Mutations in a minibinder against the Holliday junction resolvase RecU

The starting design was a 73-residue minibinder that laid its second and third helices against a helix and neighbouring loops of RecU from Staphylococcaceae. All structures and binding outcomes here were computed, and none was tested experimentally.

Target sequence: MAVRNVNTSNRGKWLEDAITACNRMYSLKGVAQIDKIATPMKPKSRSGQVIGAKYTEKSTVDFVGTLKGGRSIAFDTKQCKAPRMPLTNIKQHQIDYLTKVHELGGEAFLLILFTTENELYKLDISQLNVLGKELTRQSIPLQWFRDNLEPIRSGNGVIYDYLEGLVD

Starting design: MKELAEKLLEILKKKGEENEEFKKVYNVAKENYDEALEKYGGDDEEDKEYKAKFMIILIGMMIEAYIEIEKNQ

Predicted structure:
């Protein structure tokens, strides 16, 4: 019977797959062209045999693209099983990248799925930076998202209409 | 849910034989459907649960797209 299951790896990427499906519909509809960024890697080898992979550059974020009208968009996806998002789930280089996109006038955010509650939220990078300045906070509880943000709903031909309000 | 998604795909395929907008939607929906089966086609309970969730997403997107095309014609 299965030893180390690849199914766990796929389940950790469920949100990315769902967003990719939405992005295909957004592209078809002319709303946005958003692509998933592959992490650049170099194979490790010994005696001509590949024994692993190593990151060659720091990754940016999961998704980047262009909205109708030409404005850039960049975002990362996070899945939280517990009703909180640990701040350690977000790497500083991702924060730096998203902050730079925002400073240049682009849309930059996190998509955060609370998997047990099945609630998806868009957290703008500017809001994350405000929250991160409080050094005593180790995580953002789900209740903060419920109190301060609207959950992402279906609409406009997609089940997670995370671009609502950003186009048109 | 898989069976309903397949029926909607067949409807979109037939509509796409005479309508380019339906043909484009069919192609996207088919790509999403095939990928979901490849990634979540295992027999354990978690795969079955995620496959069902993904099929609901695909069904919803196909219906929304169908309605949008009909509204614009």
């Amino acid at each position: 019977m299965a030893v180390r299951n690849v199914n766990t790896s796929n389940r950790g990427k469920w949100l990315e797959d769902a967003i990719t499906a939405c992005n295909r519909m957004y592209s078809l509809k002319g709303v946005a062209q958003i692509d998933k960024i592959a992490t650049p890697m170099k194979p490790k080898s010994r005696s001509g045999q590949v024994i692993g992979a190593k990151y060659t550059e720091k990754s940016t974020v999961d998704f980047v693209g262009t909205l109708k009208g030409g404005r850039s968009i960049a975002f990362d996806t996070k899945q939280c099983k517990a009703p909180r998002m640990p701040l350690t789930n977000i790497k500083q280089h991702q924060i730096d990248y998203l902050t730079k996109v925002h400073e240049l006038g682009g849309e930059a955010f996190l998509l955060i799925l609370f998997t047990t509650e099945n609630e998806l939220y868009k957290l703008d990078i500017s809001q994350l930076n405000v929250l991160g300045k409080e050094l005593t906070r180790q995580s953002i509880p789900l209740q903060w998202f419920r109190d301060n943000l609207e959950p992402i709903r279906s609409g406009n031909g997609v089940i997670y209409d995370y671009l609502e309000g950003l186009v048109d | 849910m898989k069976e309903l998604a397949e029926k909607l795909l067949e409807i979109l395929k037939k509509k796409g034989e005479e309508n380019e907008e339906f043909k484009k939607v069919y192609n996207v929906a088919k790509e999403n459907y095939d990928e979901a089966l490849e990634k979540y086609g295992g027999d354990d309970e978690e795969d079955k649960e995620y496959k069902a969730k993904f099929m609901i997403i695909l069904i919803g997107m196909m219906i929304e797209a169908y309605i949008e095309i009909e509204k614009n014609q």

The binder's second helix made largely polar contacts, with Glu31, Asn32 and Glu35 around target Arg24, and Lys39 and Tyr40 at target Asp17. Its third helix set Ile57 and Met61 against a hydrophobic surface that included target Trp14, Ala21 and Ile159. Each variant was built on and compared with the baseline, the best design up to that point.

With V28F + A65D in place, the binder was predicted to fall far below the starting design. Val28 had rested against target Arg24, Met25 and Leu28, and Ala65 had grazed target Met25. No reliable pose emerged, so crowding by the ring and the cost of an acid beside methionine remained only possible explanations.

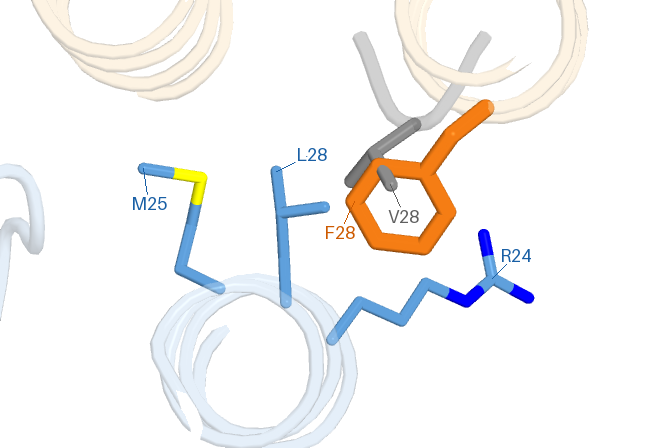
V28F with target Arg24, Met25 and Leu28, showing the old side chain in gray, the new in orange and target residues in blue. The close-ups each come from a single predicted structure, whose polar contacts are dashed; the text follows the consensus of the predictions, so the two can differ.

Binding was modelled for Y50S + E64M, which helped greatly. Glu64 had met only target Gly157, whereas Met64 also lay against target Ser154, Val158 and Ile159, a partly hydrophobic loop that plausibly preferred an uncharged chain. Ser50 gave up most of the tyrosine's packing on target Arg11 and Trp14. Both mutations entered the baseline, their separate contributions unknown.

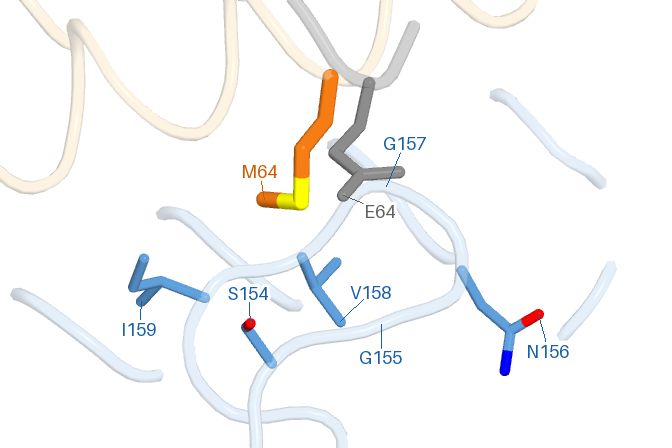
E64M beside the target loop from Ser154 to Ile159.

The predicted interaction of the E35Q + S50Y variant lost strength against the baseline. Tyr50 recovered its contacts with target Arg11 and Trp14, while Gln35 reduced a salt bridge with target Arg24 to a hydrogen bond. Either the missing charge or the returning ring could have been responsible.

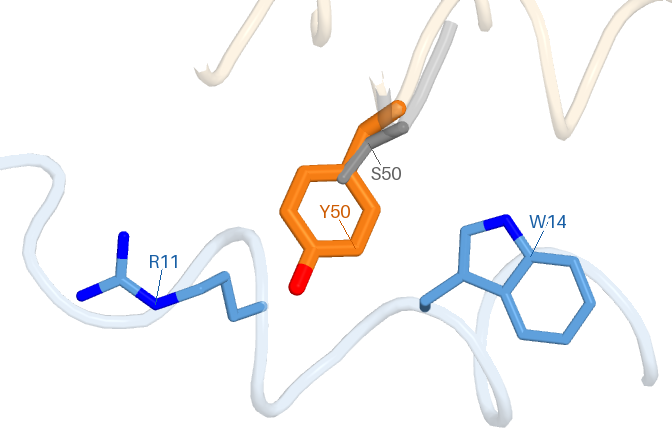
S50Y with target Arg11 and Trp14.

Carrying K24M + V25F + N32F + I57V, the binder was predicted to underperform the baseline badly. Phe25 reached target Met25 and Val57 added target Ala18, but Met24 drew back from target Leu28. Phe32 traded a hydrogen bond to target Arg24 for packing, and the binder's Glu35 lost its salt bridge there. New hydrophobic contacts apparently did not repay those losses.

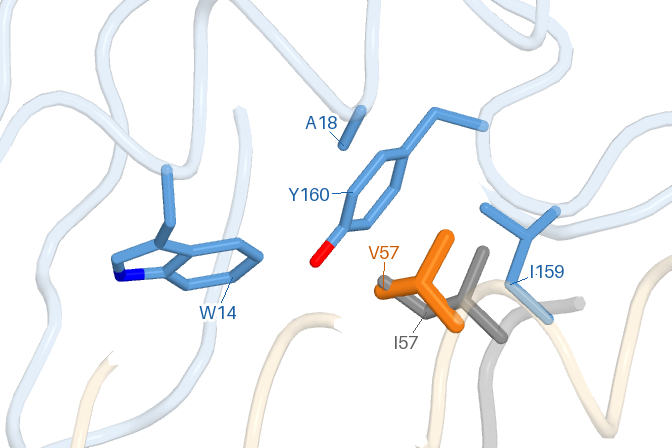
I57V among target Trp14, Ala18, Ile159 and Tyr160.

Binding was evaluated for K39D, which hurt the predicted interaction. Lys39 had formed a salt bridge with target Asp17. Asp39 paired with target Lys13 instead, but brought its negative charge close to that same Asp17, suggesting that complementing the target's acid mattered more.

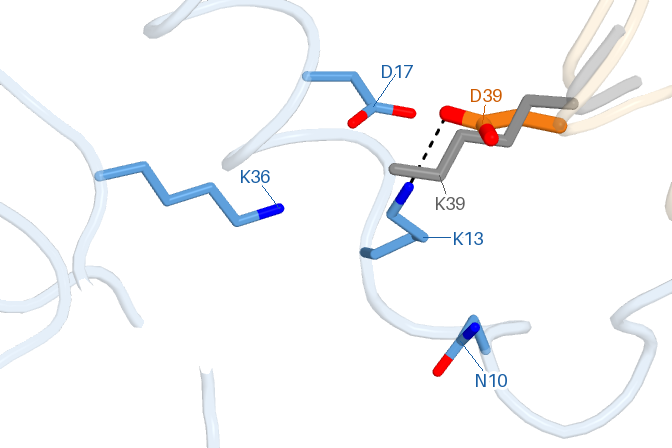
K39D near target Lys13, Asp17 and Lys36.

The modelled interaction of the A29Q variant gained strength over the baseline. Ala29 had made no lasting contact, while the longer Gln29 lay against target Met25 and hydrogen-bonded to the backbone of target Gly157. The pose shifted, and the binder's Asn32 gained a hydrogen bond to the backbone of target Ala21, so the benefit may have come partly from reseating. A29Q was carried forward.

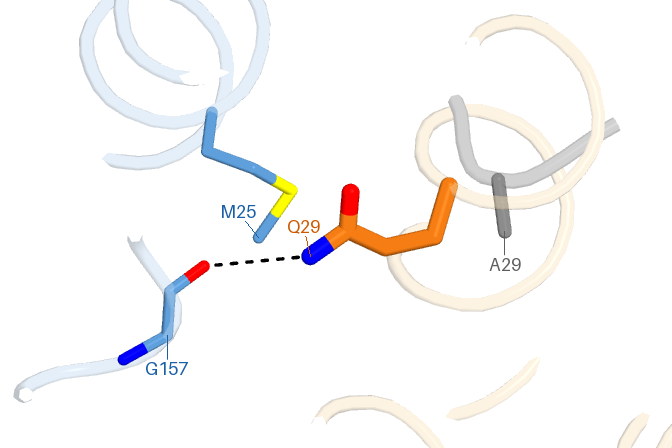
A29Q with target Met25 and Gly157.

With E38D + K39R, predicted binding dropped far below the baseline. Position 38 had no steady partner before or after. Arg39 kept the salt bridge to target Asp17, but lost the lysine's packing there and a backbone hydrogen bond with target Asn10. The binder also shifted, so conserving both charges was not enough to conserve the fit.

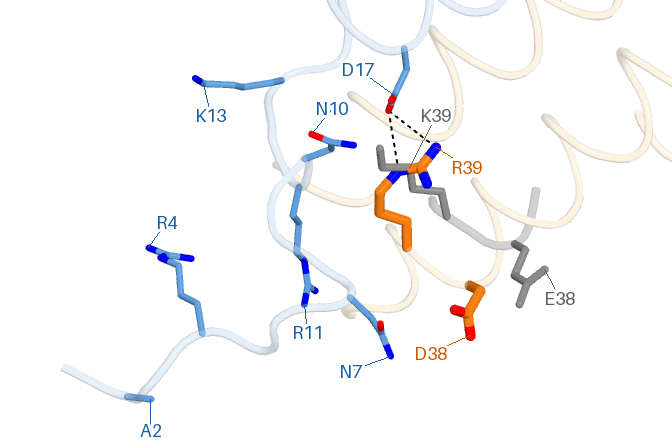
K39R and E38D with target residues including Asn10, Lys13 and Asp17.

Binding was computed for E31D + K39L + E46L + D47N, which weakened it. Leu39 and Leu46 still touched target Asp17 and Arg11, respectively, but could not form salt bridges. Asn47 let go of target Asn10, and the shorter Asp31 scarcely reached target Arg24. Packing alone seemed a poor substitute along this charged surface.

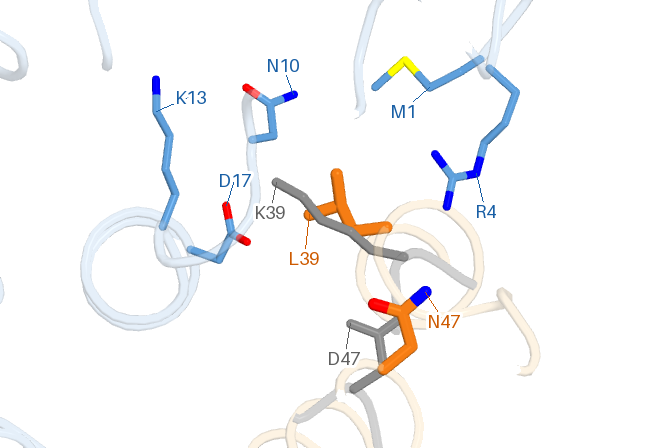
K39L and D47N near target Asn10, Lys13 and Asp17.

The E31Y + E46R + F54L + L58Q variant made a far weaker predicted interaction than the baseline. Phe54 had spanned target Trp14, Asp17, Ala18 and Ile159, of which Leu54 kept only the tryptophan. Polar Gln58 left target Ile159, and Arg46 reversed the charge that had paired with target Arg11. Tyr31 stayed on target Arg24, so the third-helix mutations were the likelier cause.

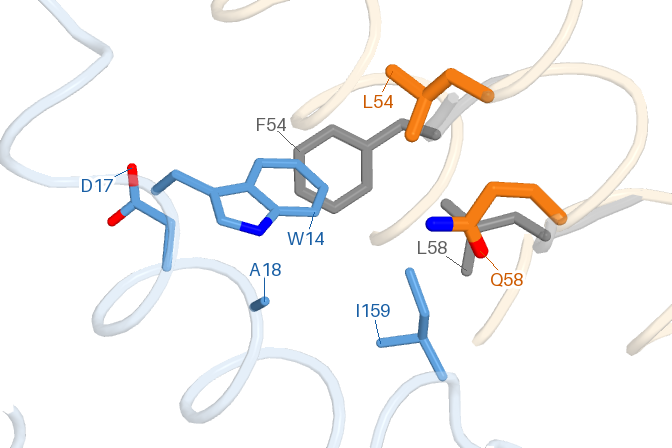
F54L and L58Q with target Trp14, Asp17, Ala18 and Ile159.

With I57V alone, the binder was predicted to trail the baseline by a wide margin. Ile57 had touched both target Trp14 and Ile159, but Val57 held only the latter, and distant contacts with target Asn10 and Arg11 also lapsed. Valine had reached the tryptophan in the earlier combination, so the missing carbon probably meant a looser fit more than a strict limit on reach.

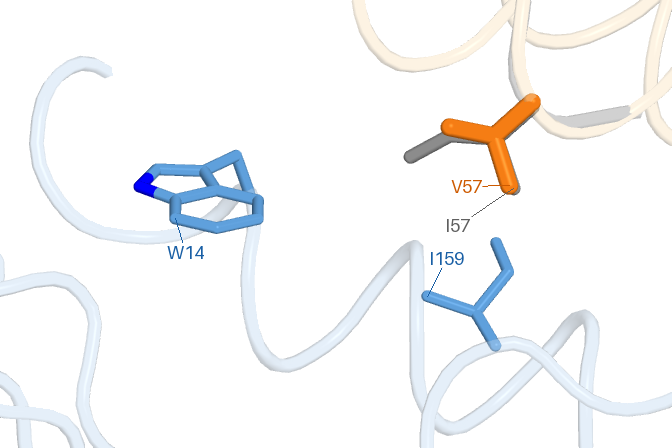
I57V with target Trp14 and Ile159.

Binding was modelled for Q29D + E31L + N32D + E35R, which hurt severely. The binder adopted a different pose in which none of these positions held the target. Links to target Ala21, Arg24, Met25 and Gly157 were lost, perhaps partly because Arg35 put a positive charge where an acid had faced the target's arginine.

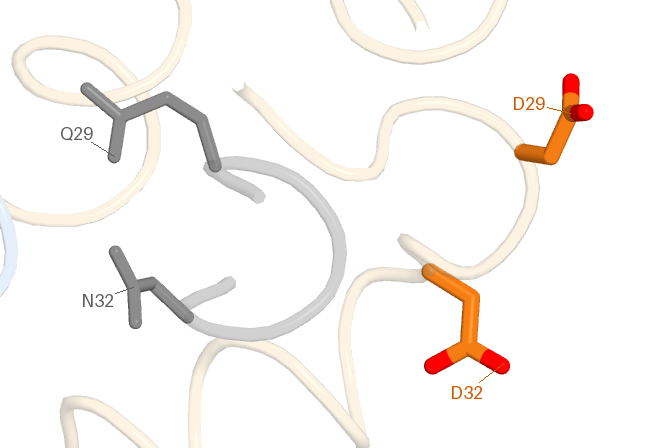
N32D and Q29D, with the old binder laid onto the new pose and no target residue near enough to draw.

The computed interaction of the E31K + E35L + E38R + F54K variant lost a great deal of strength. Target Arg24 now faced a like charge in Lys31 and had no salt bridge with Leu35, while Arg38 found no partner. Lys54 left the phenylalanine's largely hydrophobic site and only brushed target Thr115, consistent with the cost of burying a charge.

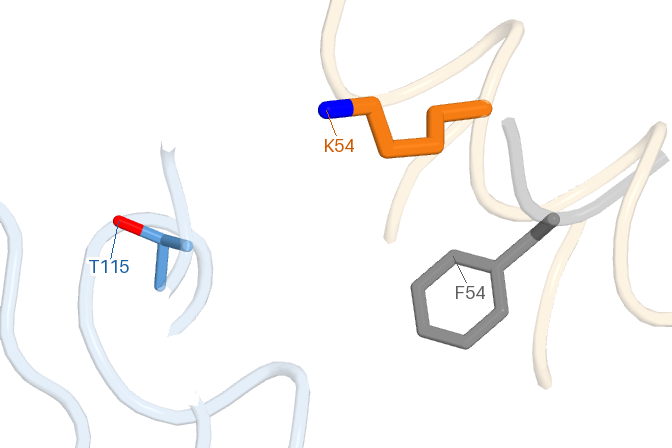
F54K and target Thr115, with the old binder laid onto the new pose.

With N32E + K53D in place, the binder was expected to bind far less well than the baseline. Glu32 gained a salt bridge to target Arg24 but surrendered the asparagine's contacts with target Ala21, while Asp53 remained on target Trp14. The pose shifted and Gln29 lost its bond to target Gly157, changes the new ion pair seemingly could not offset.

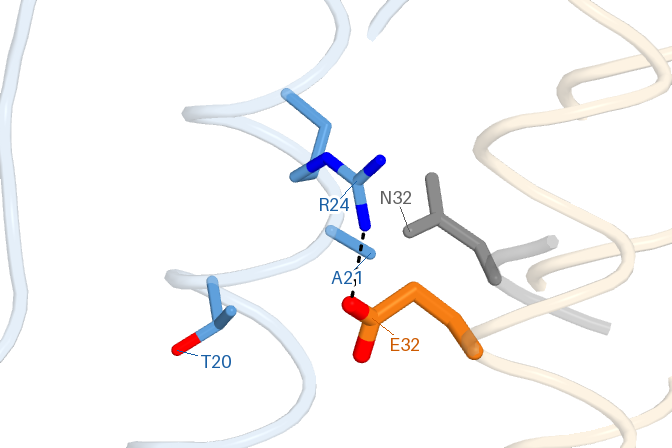
N32E with target Thr20, Ala21 and Arg24.

Binding was evaluated for E35K + F54H, which sharply reduced its predicted strength. Lys35 turned an attraction to target Arg24 into a likely repulsion. The more polar His54 kept target Trp14 and hydrogen-bonded to target Asp17, but no longer covered target Ala18 or Ile159.

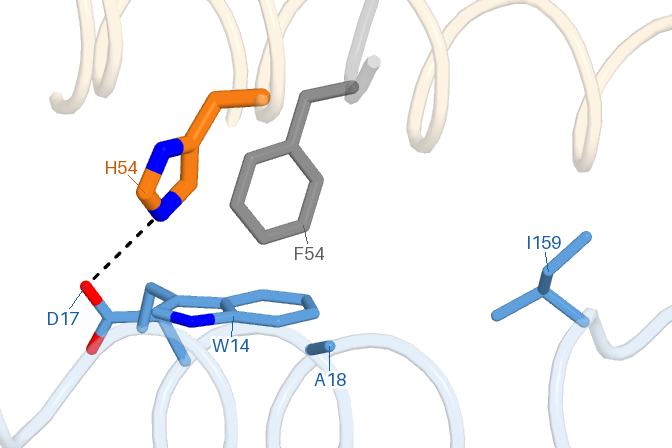
F54H among target Trp14, Asp17, Ala18 and Ile159.

The modelled interaction of the E31V + G41W variant was weaker than the baseline's. Val31 still leaned on target Arg24, and Trp41 found no stable contact where glycine had skimmed target Arg4. Replacing a flexible loop glycine may have caused the accompanying shift, which cost contacts with target Asn10 and Arg11.

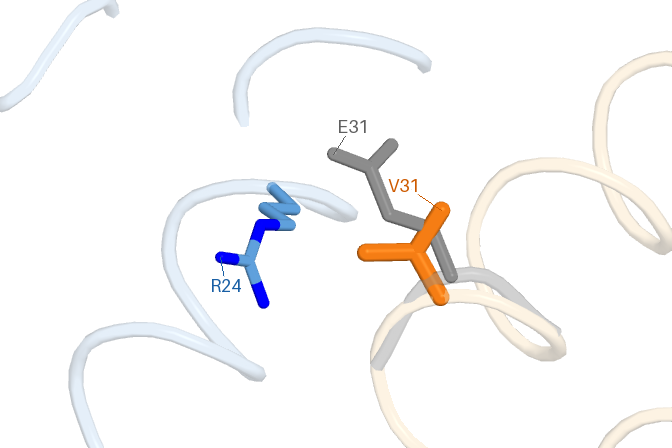
E31V beside target Arg24.

With E31L + N32S + F54M + I56T in place, the binder was predicted to outperform the baseline. Leu31 kept the packing on target Arg24 and Ser32 the hydrogen bond, Met54 covered target Asp17 and Ala18, and Thr56 stayed off the interface. Tyr40 gained target Trp14 and Met61 gained target Ala21 and Cys22, though Gln29 lost target Met25 and Gly157. These mixed changes singled out no cause, and all four mutations were kept.

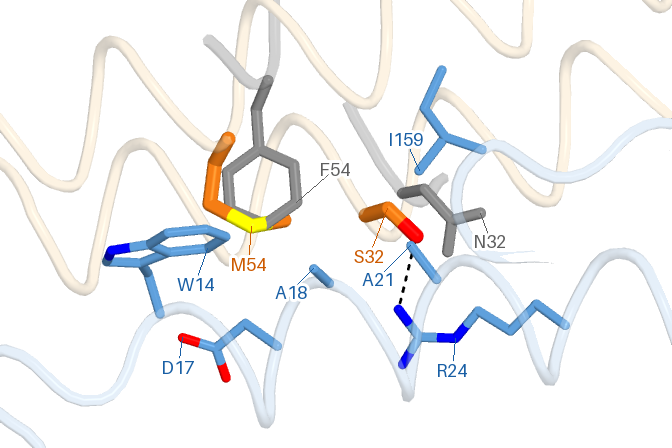
F54M and N32S with target Trp14, Asp17, Ala18, Ala21, Arg24 and Ile159.

Binding was computed for M54H + M64K, which hurt it greatly. His54 retained target Asp17 but lost target Ala18. Lys64 hydrogen-bonded to target Ser154 in place of the methionine's packing along target Gly157, Val158 and Ile159. Both mutations removed hydrophobic contact, the probable source of the decline.

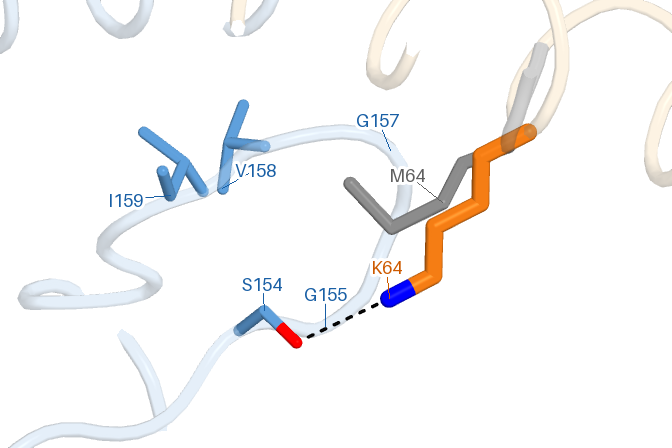
M64K beside target Ser154, Gly157, Val158 and Ile159.

The predicted interaction of the K53R variant lost strength against the baseline. Arg53 stayed against target Trp14, as lysine had, and added hydrogen bonds to target Asn118 and Tyr160. The contacts did not explain the loss.

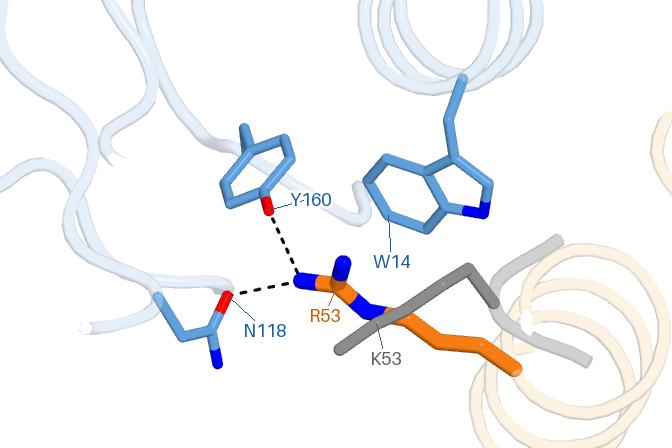
K53R with target Trp14, Asn118 and Tyr160.

The best design overall carried A29Q + E31L + N32S + Y50S + F54M + I56T + E64M. It had a confidently modelled interface and was predicted to bind far better than the start.

Final design: MKELAEKLLEILKKKGEENEEFKKVYNVQKLSYDEALEKYGGDDEEDKESKAKMMTILIGMMIMAYIEIEKNQ

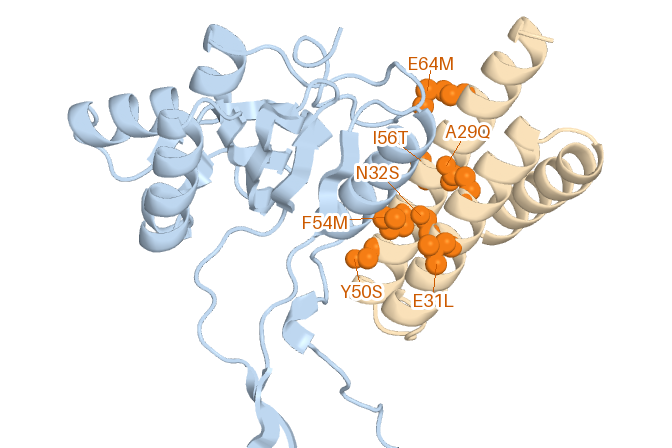
The final complex, with the target pale blue, the binder pale orange and side chains that differ from the start as orange spheres.

Overall, the predictions favored a hydrophobic third-helix face over target Trp14, Ala18, Ala21, Val158 and Ile159, with isoleucine at binder position 57, methionine at 61 and 64, and methionine or phenylalanine at 54. Around it they favored Lys39 and Tyr40 at target Asp17, Lys53 on target Trp14, and acids near target Arg11. Target Arg24 was best served by Glu35 and a small neutral hydrogen-bonding residue at 32, with glutamate or leucine at 31. Glutamine beat alanine at 29, although its contacts did not persist.

The single mutations to avoid were I57V, K39D and K53R. Less certainly, because they came in combinations, the predictions also disfavored positive charges facing target Arg24, phenylalanine at binder position 28 or 32, and polar or charged side chains at 54, 58 and 64.